User: The target is UDP-N-acetylglucosamine kinase from Actinomycetes, possibly just one domain of it, and the binder is a 68-residue minibinder.

Target: MASAELPLAVVLIAGPQASGKSTLAAALAAELRKGGEMVALVELDQIAAMALPTLAGWDAAHQIFESVTGMWARTSLTCVVAEGSGTQDEVLKLLRQVPEGAATVTVVTTTPFEVAFDRAKADPTRGISKEREFLSGVYERWAHEVTRIDPDVLIDTNTVPIDLGVEHVKDAIKAARTNPRPIT

Starting binder: SKKDEEEAKLLKKIERYFSEYQRNKPFIGPSQREKTRKILLPLAEEYREKFGGDNIFVEELYEELKNQ

The two are predicted to dock like this:
């Protein structure tokens, strides 16, 4: 088993609310661990959950999320999977946390708005994202963010089953480990 | 009590709605913020009217929304 000597890979998963990014992130981490990798899964929502329900603004959660991602990336883990809010600004801040020479993979999940809306309506834990006008505005803005991110892997979770999406990301990790992030 | 149950129910709704708003705030422009305000502000106003203005979280929500 050669996984303990693998170059560090940092996988950044972005996407709008209800696009399947949390499901993909969890499935990816599970498959990597099954294959012998030592993986941290860092989720912005889990960081925010430490202060919910009375968290007034999410700036601190974002800062902690970015810092924790970087801290795990500077340990002996073989992979860090960071799943966040999906803005390019967040992706750039996360990339600044990554050690020189590490492999990086940026993954974007997407889905048609109507599919996302149906998913949100079916989820009893959601609130304002069940309002069509709110979620449509999120997806309208997301269309601009995806072009700015220019991801290594783009997964439409409506047409790509999660296990196939995980295969795509694993392939990208392998490719990135042969061409790791330039030093400086 | 029934009033206590009503307060807890409304507060949980406010908490859920506001946290999702804050989570998605980077994706919300001025037009969407006004539409969101029309949803959230009445909830905060109802809470303040029925249960008073002592809840710091609801007061912060109210202040944020009324200043848009």
């Amino acid at each position: 088993m050669a996984s303990a000597e693998l170059p560090l890979a940092v996988v950044l998963i972005a996407g709008p609310q209800a696009s399947g990014k949390s499901t993909l992130a969890a499935a990816l981490a599970a498959e990597l661990r099954k294959g012998g990798e030592m993986v941290a899964l860092v989720e912005l929502d889990q960081i925010a959950a430490m202060a919910l329900p009375t968290l007034a603004g999410w700036d601190a959660a974002h800062q902690i999320f970015e810092s924790v991602t970087g801290m795990w990336a500077r340990t002996s883990l073989t992979c860090v999977v960071a799943e966040g809010s999906g803005t390019q600004d967040e992706v750039l801040k996360l990339l600044r946390q990554v050690p020189e020479g590490a492999a990086t993979v940026t993954v974007v999940t997407t889905t048609p708005f109507e599919v996302a809306f149906d998913r949100a309506k079916a989820d009893p834990t959601r609130g304002i994202s069940k309002e069509r006008e709110f979620l449509s505005g999120v997806y309208e803005r997301w269309a601009h963010e995806v072009t700015r991110i220019d991801p290594d892997v783009l997964i439409d979770t409506n047409t790509v089953p999660i296990d196939l999406g995980v295969e795509h990301v694993k392939d990208a990790i392998k490719a990135a480990r042969t061409n790791p992030r330039p030093i400086t | 009590s029934k009033k206590d149950e009503e307060e807890a129910k409304l507060l949980k709704k406010i908490e859920r709605y506001f946290s999702e708003y804050q989570r998605n705030k980077p994706f919300i422009g001025p037009s969407q913020r006004e539409k969101t305000r029309k949803i959230l502000l009445p909830l905060a106003e109802e809470y303040r009217e029925k249960f008073g203005g002592d809840n710091i979280f609801v007061e912060e929500l109210y202040e944020e929304l009324k200043n848009q």

Where is the site?

Model: The binder's first two helices and connecting loop lie against target residues 126 to 145, also reaching Gln17, Asp45 and the region from Pro53 to Trp58. All structures and binding changes here are computed predictions, not laboratory measurements. Each step is compared with the reference, the leading design up to that point.

User: What does Tyr17Trp + Arg23Asn do?

Model: It ranks lower, and the model cannot place it reliably. In the first helix, Tyr17 hydrogen-bonds to target Glu131 and Arg23 forms a salt bridge with target Asp45. Removing the hydroxyl or the positive charge could be responsible.

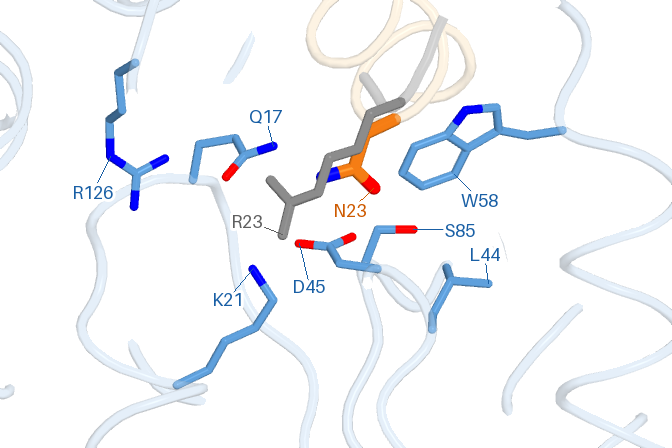
Arg23Asn near target Lys21, Asp45 and Trp58, with the old side chain gray, the new one orange and target residues blue. Each close-up shows one of several predicted models, with close polar atoms joined by dashes; the discussion ignores those that don't recur across predictions.

User: And Phe27Ile + Gln32Thr?

Model: The modelled interaction gets much stronger, making this the reference. In the loop, Ile27 keeps target Val138, Arg141, Trp142 and Glu145 but leaves Ser85 through Thr87. In the second helix, Thr32 still meets target Phe134 and Gly137, without glutamine's hydrogen bond to the Glu133 backbone. Smaller side chains may fit more comfortably, though neither substitution is isolated.

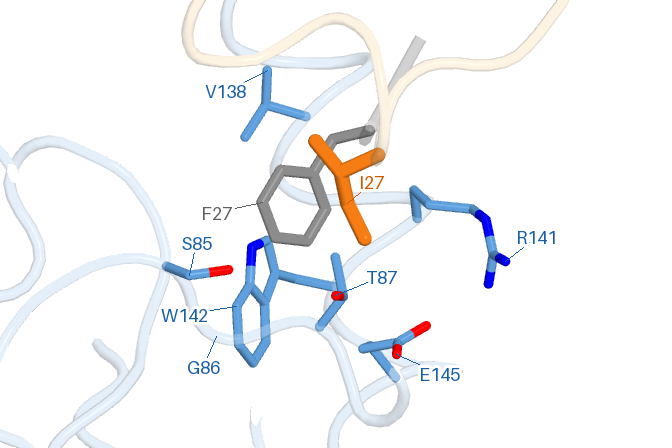
Phe27Ile beside target Thr87, Val138, Arg141 and Trp142.

User: What about Tyr17Pro + Ile39Lys?

Model: It ranks far lower, with no trustworthy placement. Proline removes the ring lying against target Gly127 and Ile128 and may distort the first helix. Lysine might suit target Glu131, which Ile39 touches from the second helix, but no benefit shows.

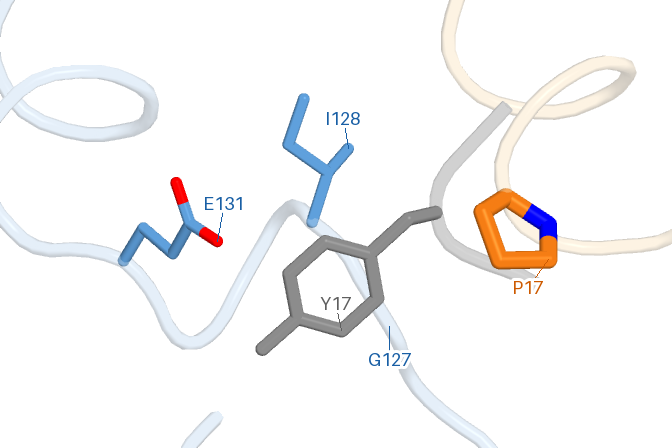
Tyr17Pro by target Gly127, Ile128 and Glu131.

User: How does Phe18Tyr + Ile39Leu fare?

Model: Its rank is essentially unchanged, so the reference stays. Tyr18, in the first helix, adds a hydrogen bond to target Ala56's backbone, and Leu39 reaches target Ile128 as well as Glu131. These conservative swaps seem tolerated, but extra contacts need not bring a gain.

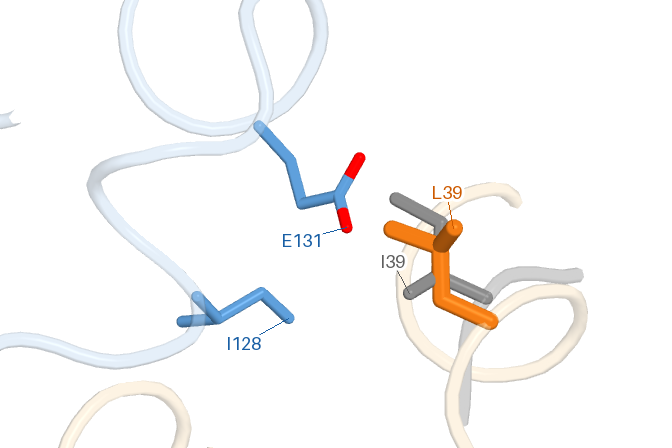
Ile39Leu next to target Ile128 and Glu131.

User: And Lys35Ile + Thr36Ile?

Model: This is expected to be a weaker binder. Both second-helix positions keep their target neighbours: Glu133 for 35, Ile128 and Phe134 for 36. Replacing a positive charge beside a glutamate may hurt, as may the bulkier residue at 36.

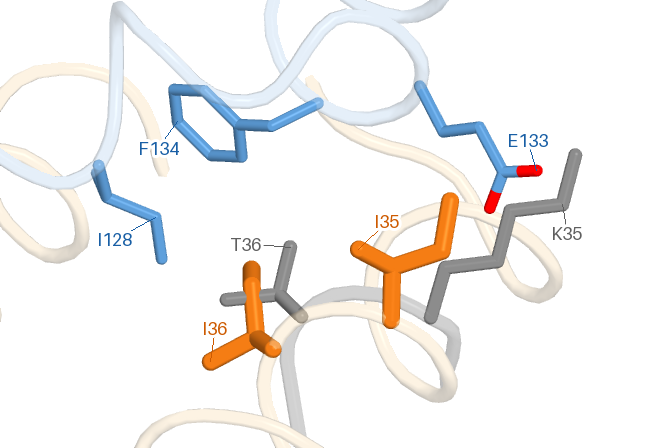
Lys35Ile and Thr36Ile against target Ile128, Glu133 and Phe134.

User: What happens with Glu20Gln + Thr36Ile?

Model: The modelled interaction gets much weaker. From the first helix, Gln20 keeps glutamate's hydrogen bonds to target Ser129 and the backbone of Gly127 through Ser129, and Ile36 keeps its neighbours. Contacts therefore explain little. Backbone NH groups often favor a charged acceptor, so neutralizing Glu20 plausibly costs, though Thr36Ile may contribute.

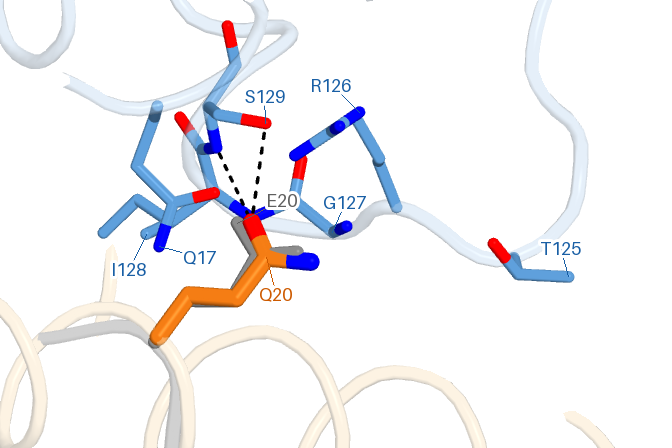
Glu20Gln at target Arg126, Gly127, Ile128 and Ser129.

User: How about Glu15Tyr + Tyr17Val?

Model: That pair ranks far lower. Tyr15, in the first helix, touches target Thr54 as well as Pro53. Val17 retains only target Ile128, losing Gly127 and the Glu131 hydrogen bond, probably because it is short and nonpolar.

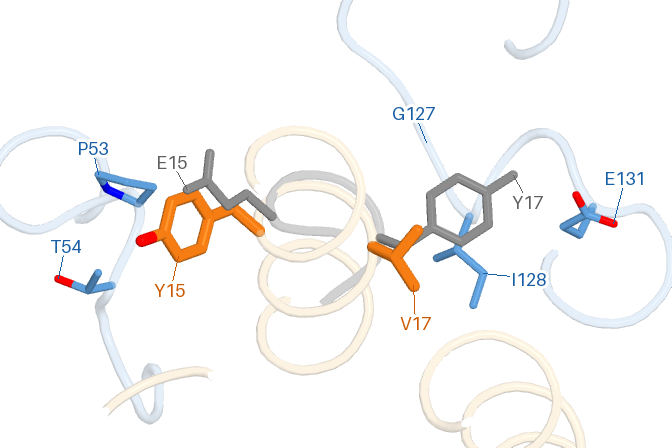
Glu15Tyr and Tyr17Val with target Pro53, Thr54, Ile128 and Glu131.

User: And Glu15Asp + Phe18Tyr?

Model: A weaker binder is expected. Asp15 still touches target Pro53, and Tyr18 hydrogen-bonds to target Ala56 but no longer nestles against it. The binder's Gln22 and Phe57 also lose target Ala56 and Thr54, respectively, suggesting this edge loosens.

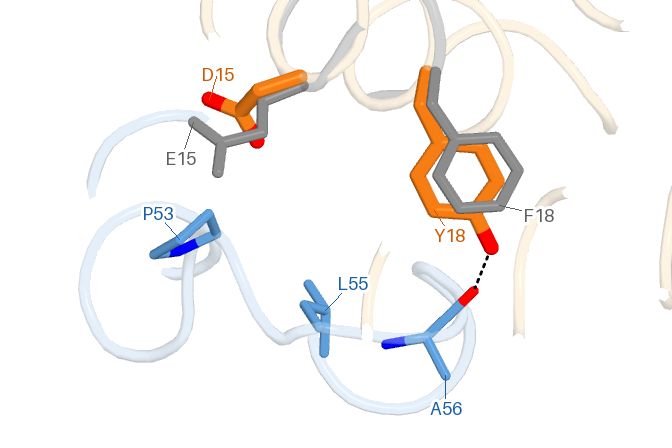
Glu15Asp and Phe18Tyr near target Pro53 and Ala56.

User: What does Phe18Met + Asn24Tyr give?

Model: It ranks lower. Met18 loses the ring's contact with target Ala56. Tyr24, in the first helix, adds target Ser85 to Gln17, Phe134 and Val138, but the binder's Ile27 leaves target Trp142 and Glu145. The larger residue may displace the loop.

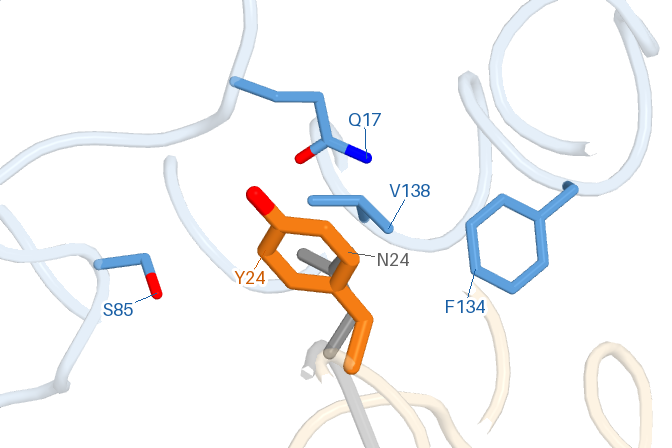
Asn24Tyr among target Gln17, Ser85, Phe134 and Val138.

User: And Glu15Asp + Asn24Arg?

Model: The modelled interaction gets far weaker, and the binder's position is uncertain. Arginine may be too long for asparagine's place beside target Phe134 and Val138, and brings positive charge toward target Lys21. Asp15 could share the blame.

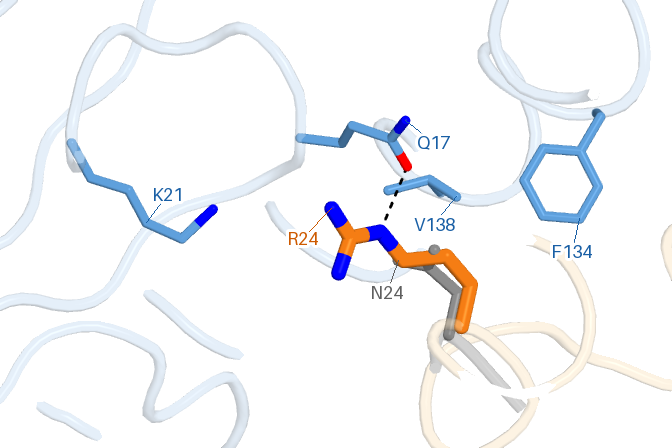
Asn24Arg near target Gln17, Lys21, Phe134 and Val138.

User: What about Glu20Tyr + Lys35Arg?

Model: It is expected to be a much weaker binder, with no dependable docked structure. Arg35 preserves the charge beside target Glu133, whereas tyrosine is unlikely to reproduce Glu20's hydrogen-bond network, making position 20 the likelier cause.

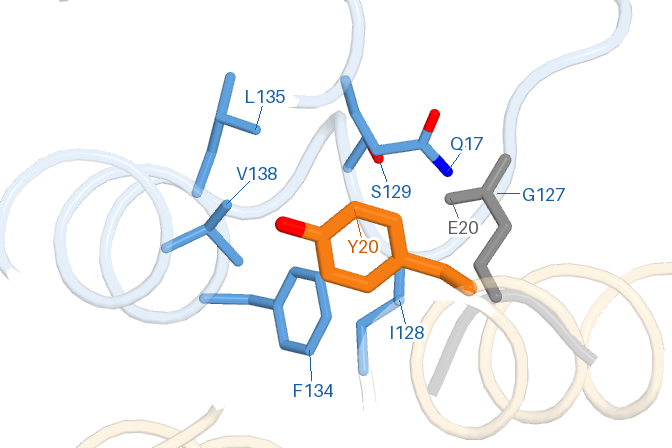
Glu20Tyr, overlaid on the reference's pose, by target Gly127, Ile128 and Ser129.

User: How does Tyr17Trp + Ser19Phe do?

Model: It ranks lower. In the first helix, Ser19 only grazes target Leu52 and Trp58, while Phe19 contacts both, plus Asp45 and Ala49. Trp17, however, loses target Glu131, which may outweigh that added surface.

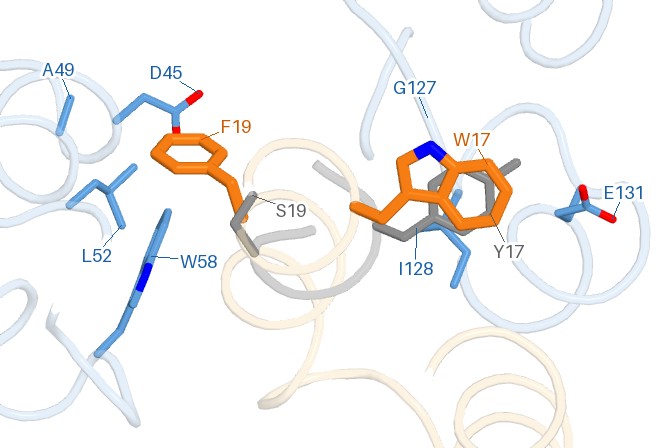
Tyr17Trp and Ser19Phe with target Asp45, Leu52, Trp58, Gly127 and Glu131.

User: And Ile27Leu + Glu60Ser?

Model: The modelled interaction gets stronger, and this becomes the reference. Leu27 keeps isoleucine's partners and adds target Pro16 and Thr87, suggesting its shape fills the space better. Position 60, in the third helix, has no lasting target contact either way, though an indirect effect is possible.

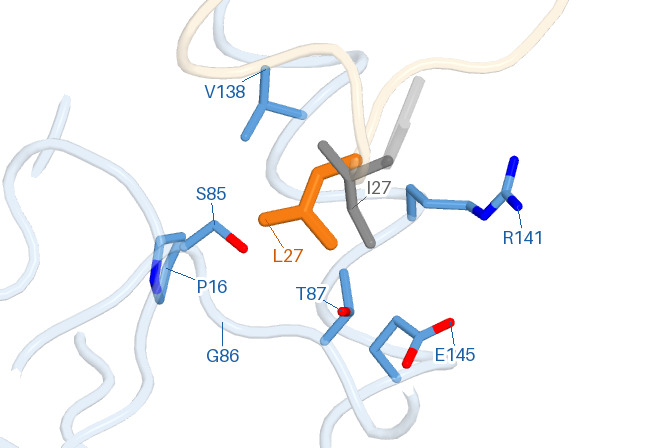
Ile27Leu among target Pro16, Thr87, Val138 and Arg141.

User: What about Glu15Tyr + Tyr21Met?

Model: The rank holds about level, and the reference is kept. Tyr15 again adds target Thr54, while Met21, in the first helix, only brushes target Phe134, where tyrosine made firmer contact. Tyr15's apparent tolerance here points to Val17 as the problem in their earlier pairing.

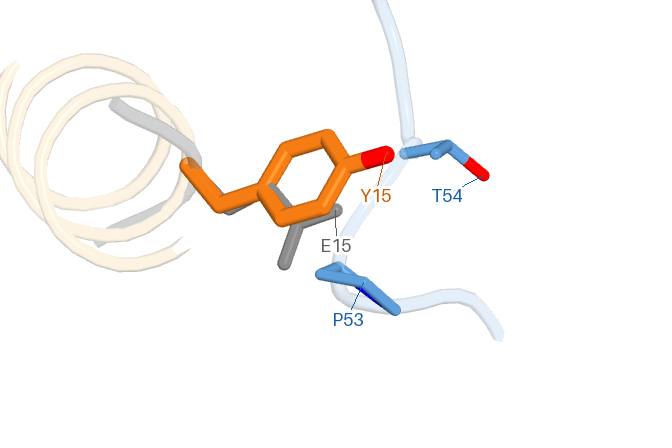
Glu15Tyr beside target Pro53 and Thr54.

User: And Tyr17Trp + Leu27Ile?

Model: Expect a weaker binder. Trp17 touches target Glu131 without hydrogen-bonding to it, and Ile27 gives up target Pro16, Thr87 and Val138. Either loss could matter.

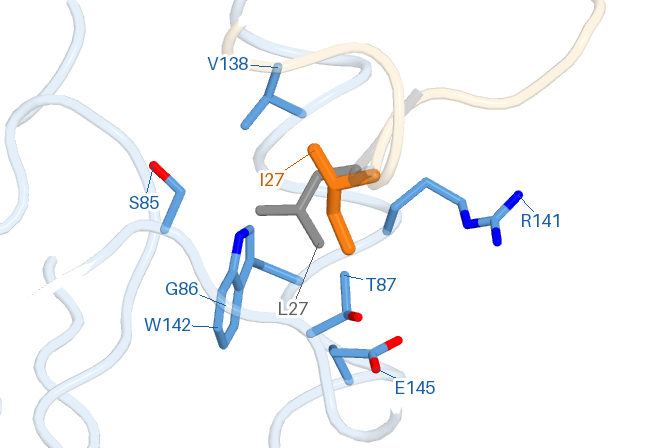
Leu27Ile near target Thr87, Val138, Arg141 and Trp142.

User: What does Arg16Leu + Pro26Ser do?

Model: It ranks higher and becomes the reference. In the first helix, Leu16 stays against target Arg126 and Gly127 but drops arginine's hydrogen bonds to the Pro124 and Thr125 backbone. In the loop, Ser26 hydrogen-bonds to target Glu90, where proline had only glancing contacts nearby. That bond, or removing positive charge beside target Arg126, may explain the gain.

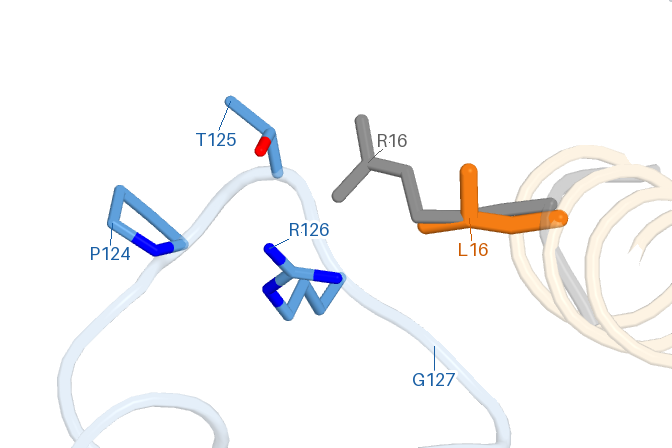
Arg16Leu by target Pro124, Thr125, Arg126 and Gly127.

User: Which design comes out on top?

Model: The one carrying Arg16Leu + Pro26Ser + Phe27Leu + Gln32Thr + Glu60Ser. It ranks far higher than the start, with a confidently predicted interface.

Its sequence: SKKDEEEAKLLKKIELYFSEYQRNKSLIGPSTREKTRKILLPLAEEYREKFGGDNIFVESLYEELKNQ

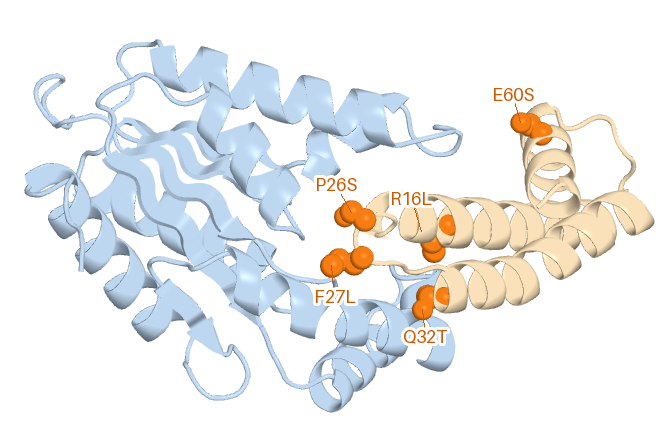
The final complex, target pale blue and binder pale orange, with side chains that differ from the start as orange spheres.

User: What does this target want from a binder?

Model: The predictions favor Glu20 gripping the target's Gly127 to Ser129 backbone, Tyr17 hydrogen-bonding to target Glu131, and a medium aliphatic residue at 27, preferably leucine, against target Val138 and Trp142. They also favor compact polar residues at 24, 26 and 32, leucine at 16, and keeping Arg23 opposite target Asp45 and an aromatic ring at 18.

They disfavor replacing Tyr17 or Glu20, enlarging Asn24, aspartate at 15 and isoleucine at 36. Because substitutions come in pairs, each single-position preference remains an inference.